Engineer: The target is a DUF327 domain-containing protein from Eubacteriales: MKIQGVNSNRMVELKDNRIQTKNDFSDNLMKSYQSATKEELENYIKEIKKKGSRLAATKSYVDVKNYKETIKKYLKTVVEYTYSLNKNLGFWENQYYSTVDTINEKLEELTKEILKEEKETLKISSAIDNIQGLLVDIYK

The starting binder is a nanobody: QVQLVESGGGLVQPGRSLRLSCAASGYTLSNKPIAWYRQAPGKQRELVASIDQFDVTMYADSVKGRFTISRDNGKNTVYLQMNSLKPEDTAVYYCNVIRENYWGQGTQVTVSS

Structure prediction before any mutation:
Amino acid sequence: MKIQGVNSNRMVELKDNRIQTKNDFSDNLMKSYQSATKEELENYIKEIKKKGSRLAATKSYVDVKNYKETIKKYLKTVVEYTYSLNKNLGFWENQYYSTVDTINEKLEELTKEILKEEKETLKISSAIDNIQGLLVDIYK
Amino acid sequence: QVQLVESGGGLVQPGRSLRLSCAASGYTLSNKPIAWYRQAPGKQRELVASIDQFDVTMYADSVKGRFTISRDNGKNTVYLQMNSLKPEDTAVYYCNVIRENYWGQGTQVTVSS
Repeated sequence: MKIQGVNSNRMVELKDNRIQTKNDFSDNLMKSYQSATKEELENYIKEIKKKGSRLAATKSYVDVKNYKETIKKYLKTVVEYTYSLNKNLGFWENQYYSTVDTINEKLEELTKEILKEEKETLKISSAIDNIQGLLVDIYK
Repeated sequence: QVQLVESGGGLVQPGRSLRLSCAASGYTLSNKPIAWYRQAPGKQRELVASIDQFDVTMYADSVKGRFTISRDNGKNTVYLQMNSLKPEDTAVYYCNVIRENYWGQGTQVTVSS
């Protein structure tokens, strides 16, 4: 199964090209793009952690929606980052989709808990911690 | 009881477009990771495009920029819009829930002059 084999190899080759003057401009653009994408992933992780803490304190549905939206943006960036790193196709089939399934299940559980009249604080905090760990692990 | 039915295939000239549909019965496609696969004669089935539970999409390099996967939860249907078709796109196309075995008969796409 092929998802990104050719682009992945091309990106690695551009990243590793340290001598050719003809490729200096293109190589610098690729390194800048990859560095910016990785920084964006790290910023999303920090933002998700902040929104998770707010959600745990407020226990509001608006904060669940904001939390989910930021997770969606993070996952879009993960897919873009992996394209630039020539990731193994087995990673996509076995790790990404399985982890996204689990994140979605935890988000559904979290949403149900937030909608209850009597909310269990420990269930909310535990779901947020679990989701945070899964988000950190998804791209390693 | 779960059935996925692919439709929209056909014989077309290079450069033309087709839209494939994946309809499910006995199963709700919303909040499921759905993918389109294809298999040409003598080759392994390969992933073409996918859409996850967060509507994040992914495409094989050979179709990126030409194909678009989308979902209509109101119709319990997933689509594959295939633009700028090439002879290399000739295959039987299947949809499936990722990591499940609900394979149907597929729909034949033939791109030939």

How does it sit on the target?

Analyst: It lies against a mostly helical surface, chiefly through CDR2. Numbering runs sequentially along each chain, without an antibody scheme. Binder F54 nestles among target L75, V100, I103, N104 and L107, and binder V56 rests on target L75, K76 and V79. Binder S50, D52 and Q53 hydrogen-bond to target Y97, Y96 and D101, respectively. In CDR3, I98 touches target Y97, and R99 forms a salt bridge with target D101. All structures and outcomes here are predicted rather than measured, so real binding may differ.

Engineer: The starting design is our template until something beats it. Is the N31->E variant a poorer binder?

Analyst: No, it is predicted to be about equivalent, so the template stays. N31, in CDR1, only grazes target N104 and E108. Glutamate puts a negative charge near target E108, apparently at little cost on this fringe of the interface.

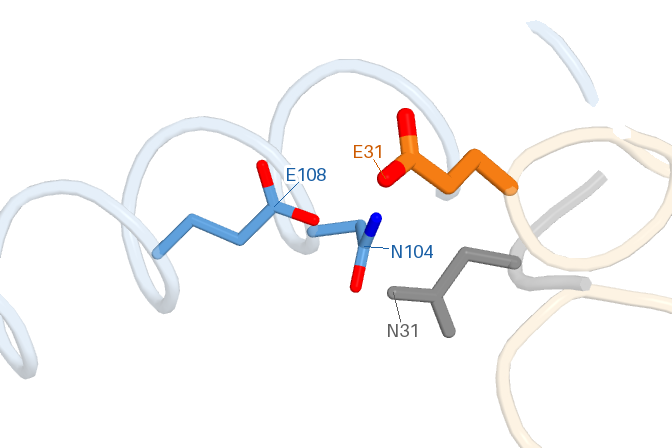
N31->E, with the old side chain in gray, the new one in orange, and target N104 and E108 in blue. Throughout, dashed lines are the polar contacts of just the one model drawn; the text goes by what most predictions agree on, which may be fewer bonds.

Engineer: Where does V56->W land relative to the template?

Analyst: Far below it in predicted binding. Valine fits against target L75, K76 and V79, whereas the variant cannot be placed reliably. The bulky indole probably lacks room against that helix.

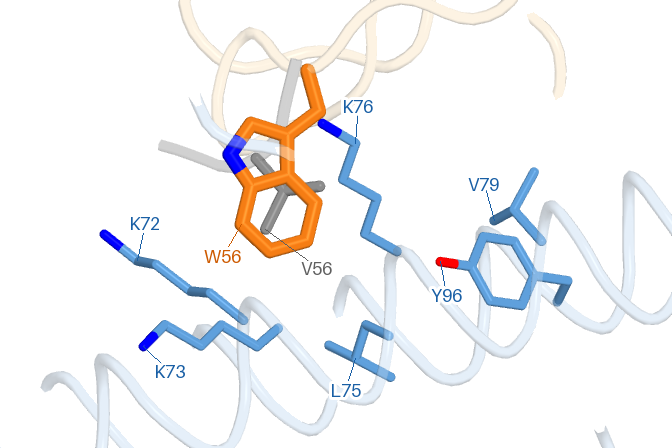
V56->W beside target L75, K76 and V79.

Engineer: How do F54->N and R99->Y together change affinity?

Analyst: They are expected to lower it sharply, and no convincing binding mode emerges. Asparagine replaces the ring covering the hydrophobic patch around target V100 and L107, while tyrosine cannot keep the salt bridge to target D101. Either mutation could be responsible.

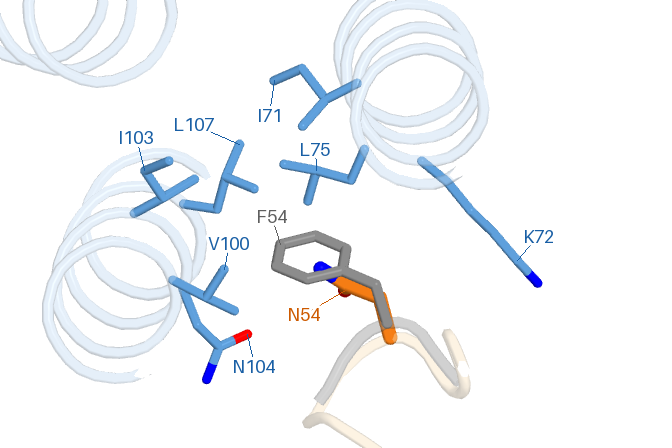
F54->N laid onto the earlier pose, near target L75, V100 and L107.

Engineer: Would I regret ordering N31->G?

Analyst: Probably, since predicted binding gets worse. The light touch on target N104 and E108 disappears, although binder D52 and Q53 gain contacts around target Y96, Y97 and V100. Glycine may make CDR1 too flexible.

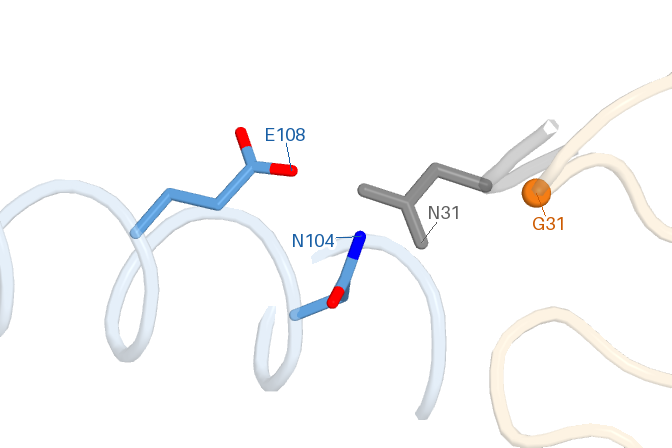
N31->G beside target N104 and E108.

Engineer: Does T57->S with Y59->D make a poorer binder?

Analyst: Yes, according to the prediction. In CDR2, position 57 still skims target V79, and position 59 keeps its backbone hydrogen bond to target Y83. Binder D61 even adds a hydrogen bond to that tyrosine, so the contacts don't explain the decline.

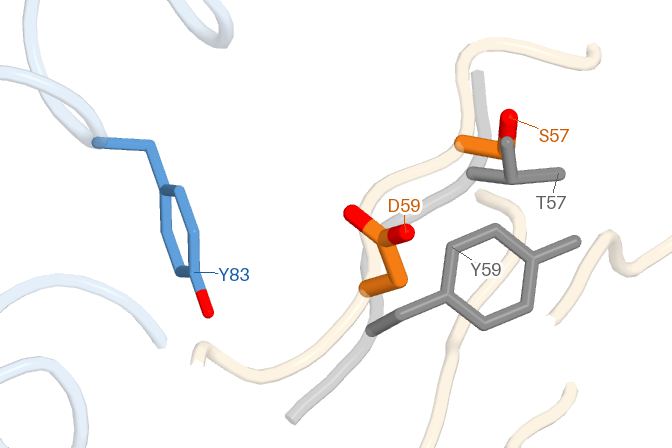
Y59->D and T57->S with target Y83.

Engineer: Where does S50->Y plus F54->R land?

Analyst: Far below the template in modelled binding, with no dependable pose. A large ring replaces the small serine bonded to target Y97, and a charge is introduced facing the hydrophobic patch. Crowding and the cost of burying arginine are both plausible causes.

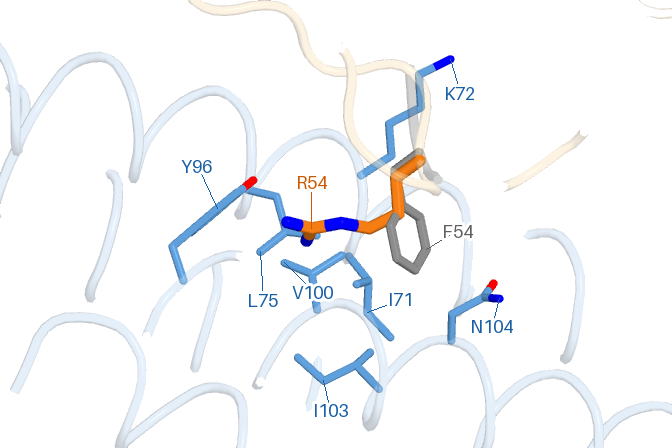
F54->R laid onto the earlier pose, near target L75, V100 and I103.

Engineer: What does S50->G do to affinity?

Analyst: It is predicted to lower it. Glycine loses the hydrogen bond to target Y97 and merely brushes target W92. Binder L47 and D52 gain packing on target E93 and Y96, respectively, but binder R99 lets go of target S98 and D101. The serine hydroxyl may help hold the nanobody in register.

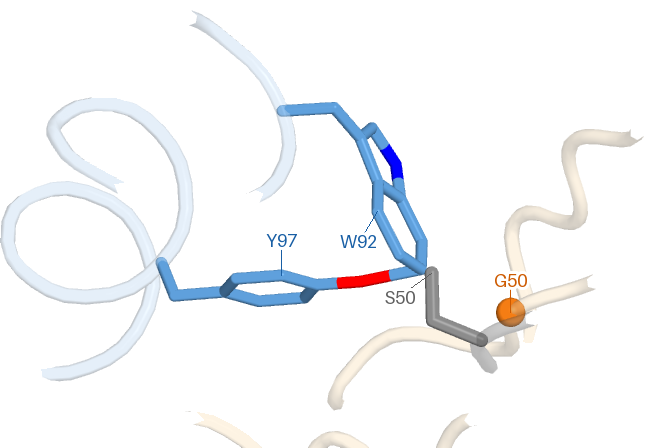
S50->G beside target W92 and Y97.

Engineer: Is P33->A with R99->L something I'd regret ordering?

Analyst: No, predicted binding improves, and this becomes the template. In CDR1, proline hardly reaches target D101, whereas alanine sits against target Y97. In CDR3, leucine gives up the salt bridge but lies across target Y97, S98 and D101. Nonpolar cover for that tyrosine may outweigh the lost charge pair, though the trial cannot credit either mutation alone.

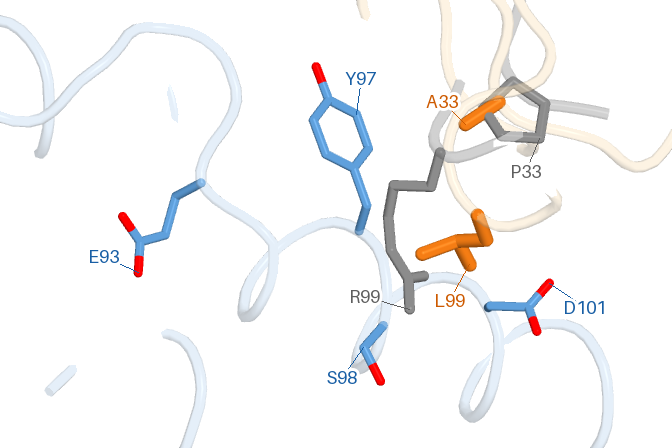
R99->L and P33->A with target Y97, S98 and D101.

Engineer: Is a variant with D52->N and V56->F a poorer binder than this new template?

Analyst: Yes, it is predicted to be much poorer, and its placement is uncertain. D52 hydrogen-bonds to target Y96 and touches target Y97 and V100, and asparagine alters its charge and bonding pattern. Phenylalanine at binder position 56 may crowd the helix, as suspected for tryptophan, but the two effects aren't separated.

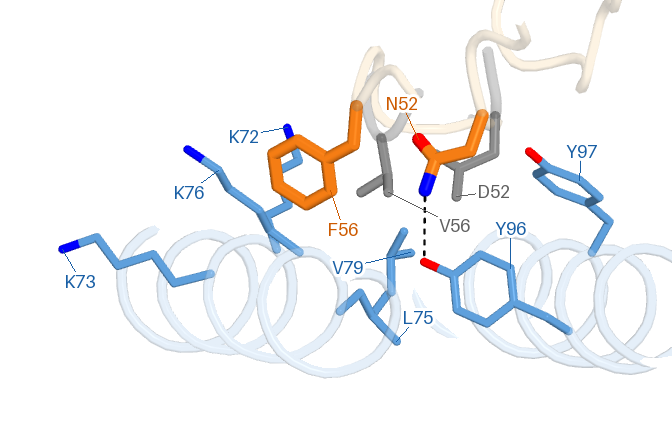
V56->F and D52->N with target L75, K76, V79 and Y96.

Engineer: Where do Y59->V and L99->E leave us?

Analyst: Far below the template in computed binding. Y59 has no stable contact in this template. Valine just reaches target Y83, which binder M58 now also contacts. Glutamate keeps touching target Y97 and D101 but loses target S98. Repulsion from target D101 is a likely contributor, since the two acids sit close together.

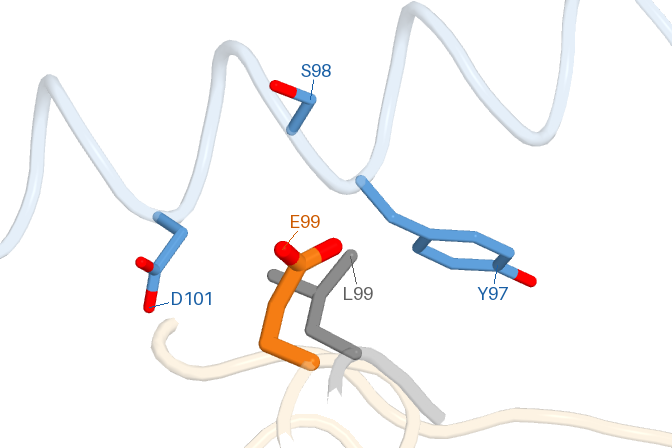
L99->E beside target Y97, S98 and D101.

Engineer: How does F54->L change affinity?

Analyst: It is expected to raise it, and the mutation joins the template. Phenylalanine spreads from target K68, I71, K72 and L75 across to V100, I103, N104 and L107, while leucine keeps only target V100, N104 and L107.

The pose also shifts. Binder Q53 trades its hydrogen bond to target D101 for one to the backbone of target Y97, and meets target V100. Binder V56 exchanges target V79 for K72, and binder M58 leaves target W92. A smaller side chain that is still hydrophobic may let the whole loop settle better.

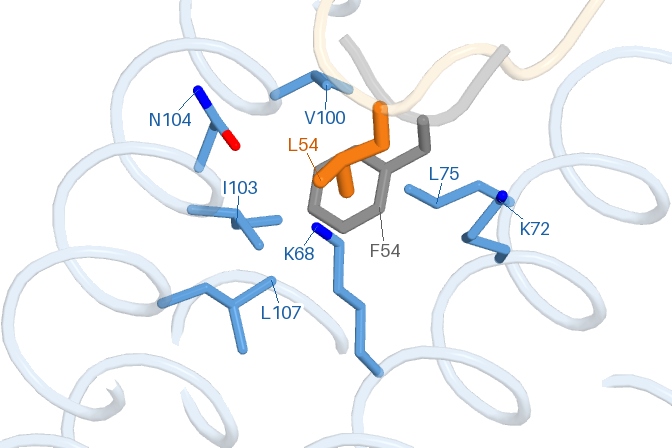
F54->L among target L75, V100, N104 and L107.

Engineer: Would I regret ordering A33->R with Q53->N?

Analyst: Probably, as predicted binding falls steeply and no trustworthy pose remains. Arginine may be too large for alanine's place against target Y97. Asparagine, a carbon shorter than glutamine, may not reach that residue's backbone. Both explanations are tentative.

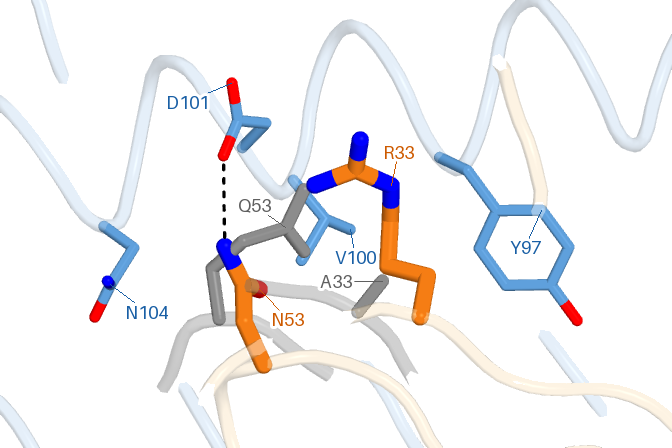
Q53->N and A33->R with target Y97, V100, D101 and N104.

Engineer: Is the binder poorer with D52->E and N101->S?

Analyst: Yes, it is modelled as poorer. Glutamate keeps the hydrogen bond to target Y96 and leans on target Y96 and Y97, but loses target V100. Binder position 101, in CDR3, makes no lasting contact either way. The longer acid may fit less well, though an indirect effect of serine remains possible.

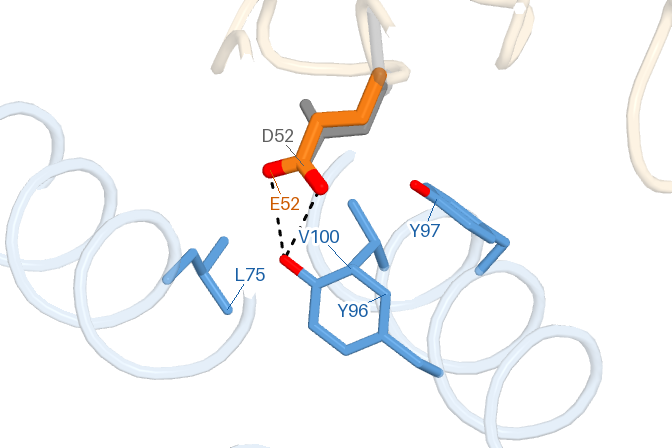
D52->E beside target Y96, Y97 and V100.

Engineer: Where does M58->Q with L99->V land?

Analyst: Below the template, by prediction. Methionine in CDR2 touches target V79 and L89, while the more polar glutamine retains only the former. Valine scarcely reaches target Y97, where leucine spans target Y97, S98 and D101. Lost packing at either site could account for it.

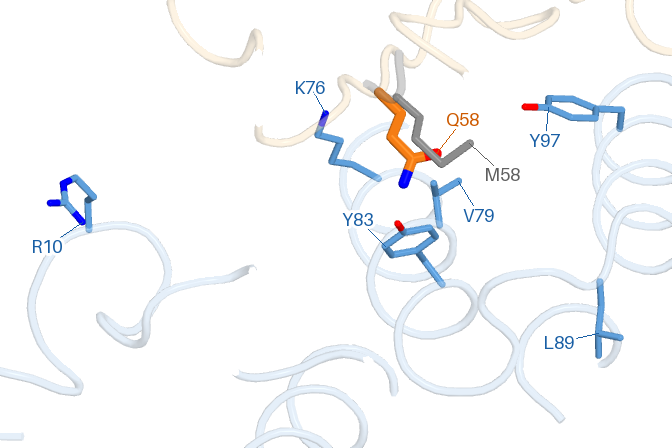
M58->Q beside target V79, Y83 and L89.

Engineer: How do L54->H and I98->Y affect affinity?

Analyst: They are predicted to reduce it greatly, leaving no well-defined complex. Histidine brings polarity to leucine's place by target V100 and L107, and tyrosine adds bulk where isoleucine meets target Y97. Either could disturb the fit.

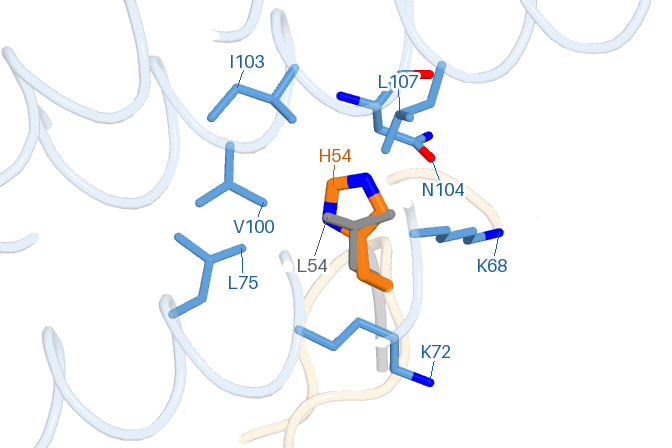
L54->H laid onto the earlier pose, near target V100, N104 and L107.

Engineer: Would I regret pairing L54->H with N101->Y in the binder?

Analyst: Probably, because expected binding is far worse, again without a reliable pose. Binder N101 has no persistent target contact, while L54 sits on the hydrophobic patch. Suspicion falls on the histidine shared by both trials, although it is never tested alone.

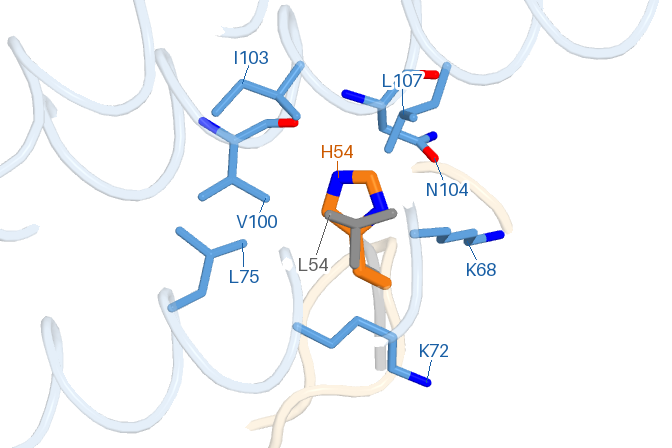
L54->H overlaid on the earlier pose, with target L75, V100, N104 and L107.

Engineer: Which design comes out best overall?

Analyst: The one carrying P33->A, F54->L and R99->L: QVQLVESGGGLVQPGRSLRLSCAASGYTLSNKAIAWYRQAPGKQRELVASIDQLDVTMYADSVKGRFTISRDNGKNTVYLQMNSLKPEDTAVYYCNVILENYWGQGTQVTVSS

It is predicted to bind far better than the starting design, with a confidently modelled interface.

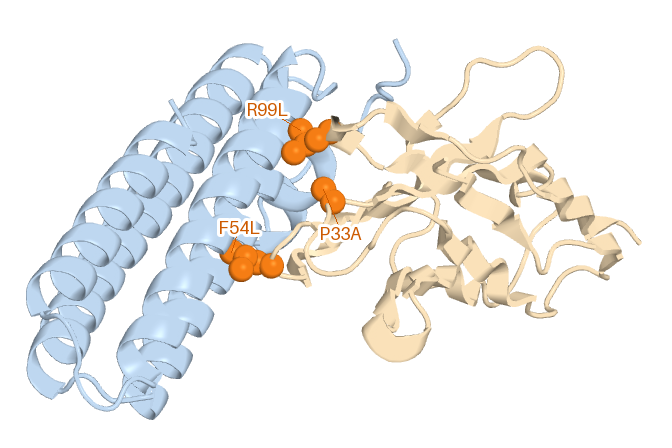
The final complex, with the target in pale blue, the binder in pale orange and the changed side chains as orange spheres.

Engineer: What does this target want from a binder?

Analyst: The predictions favor nonpolar side chains of modest size. Binder A33, I98 and L99 gather around target Y97. Binder L54 covers target V100, N104 and L107, binder V56 fits against target K72, L75 and K76, and binder M58 reaches target V79 and L89. They also favor keeping CDR2's hydrogen bonds: S50 to target Y97, D52 to target Y96, Q53 to the backbone of target Y97, and the T57 backbone to target K76.

They argue against a large aromatic at binder position 56 and glycine at 31 or 50. With less certainty, because those mutations come in pairs, they disfavor polar or charged residues at 54, an acid or a shorter side chain at 99, extra bulk at 33, 50 or 98, and altered side-chain length at 52 or 53.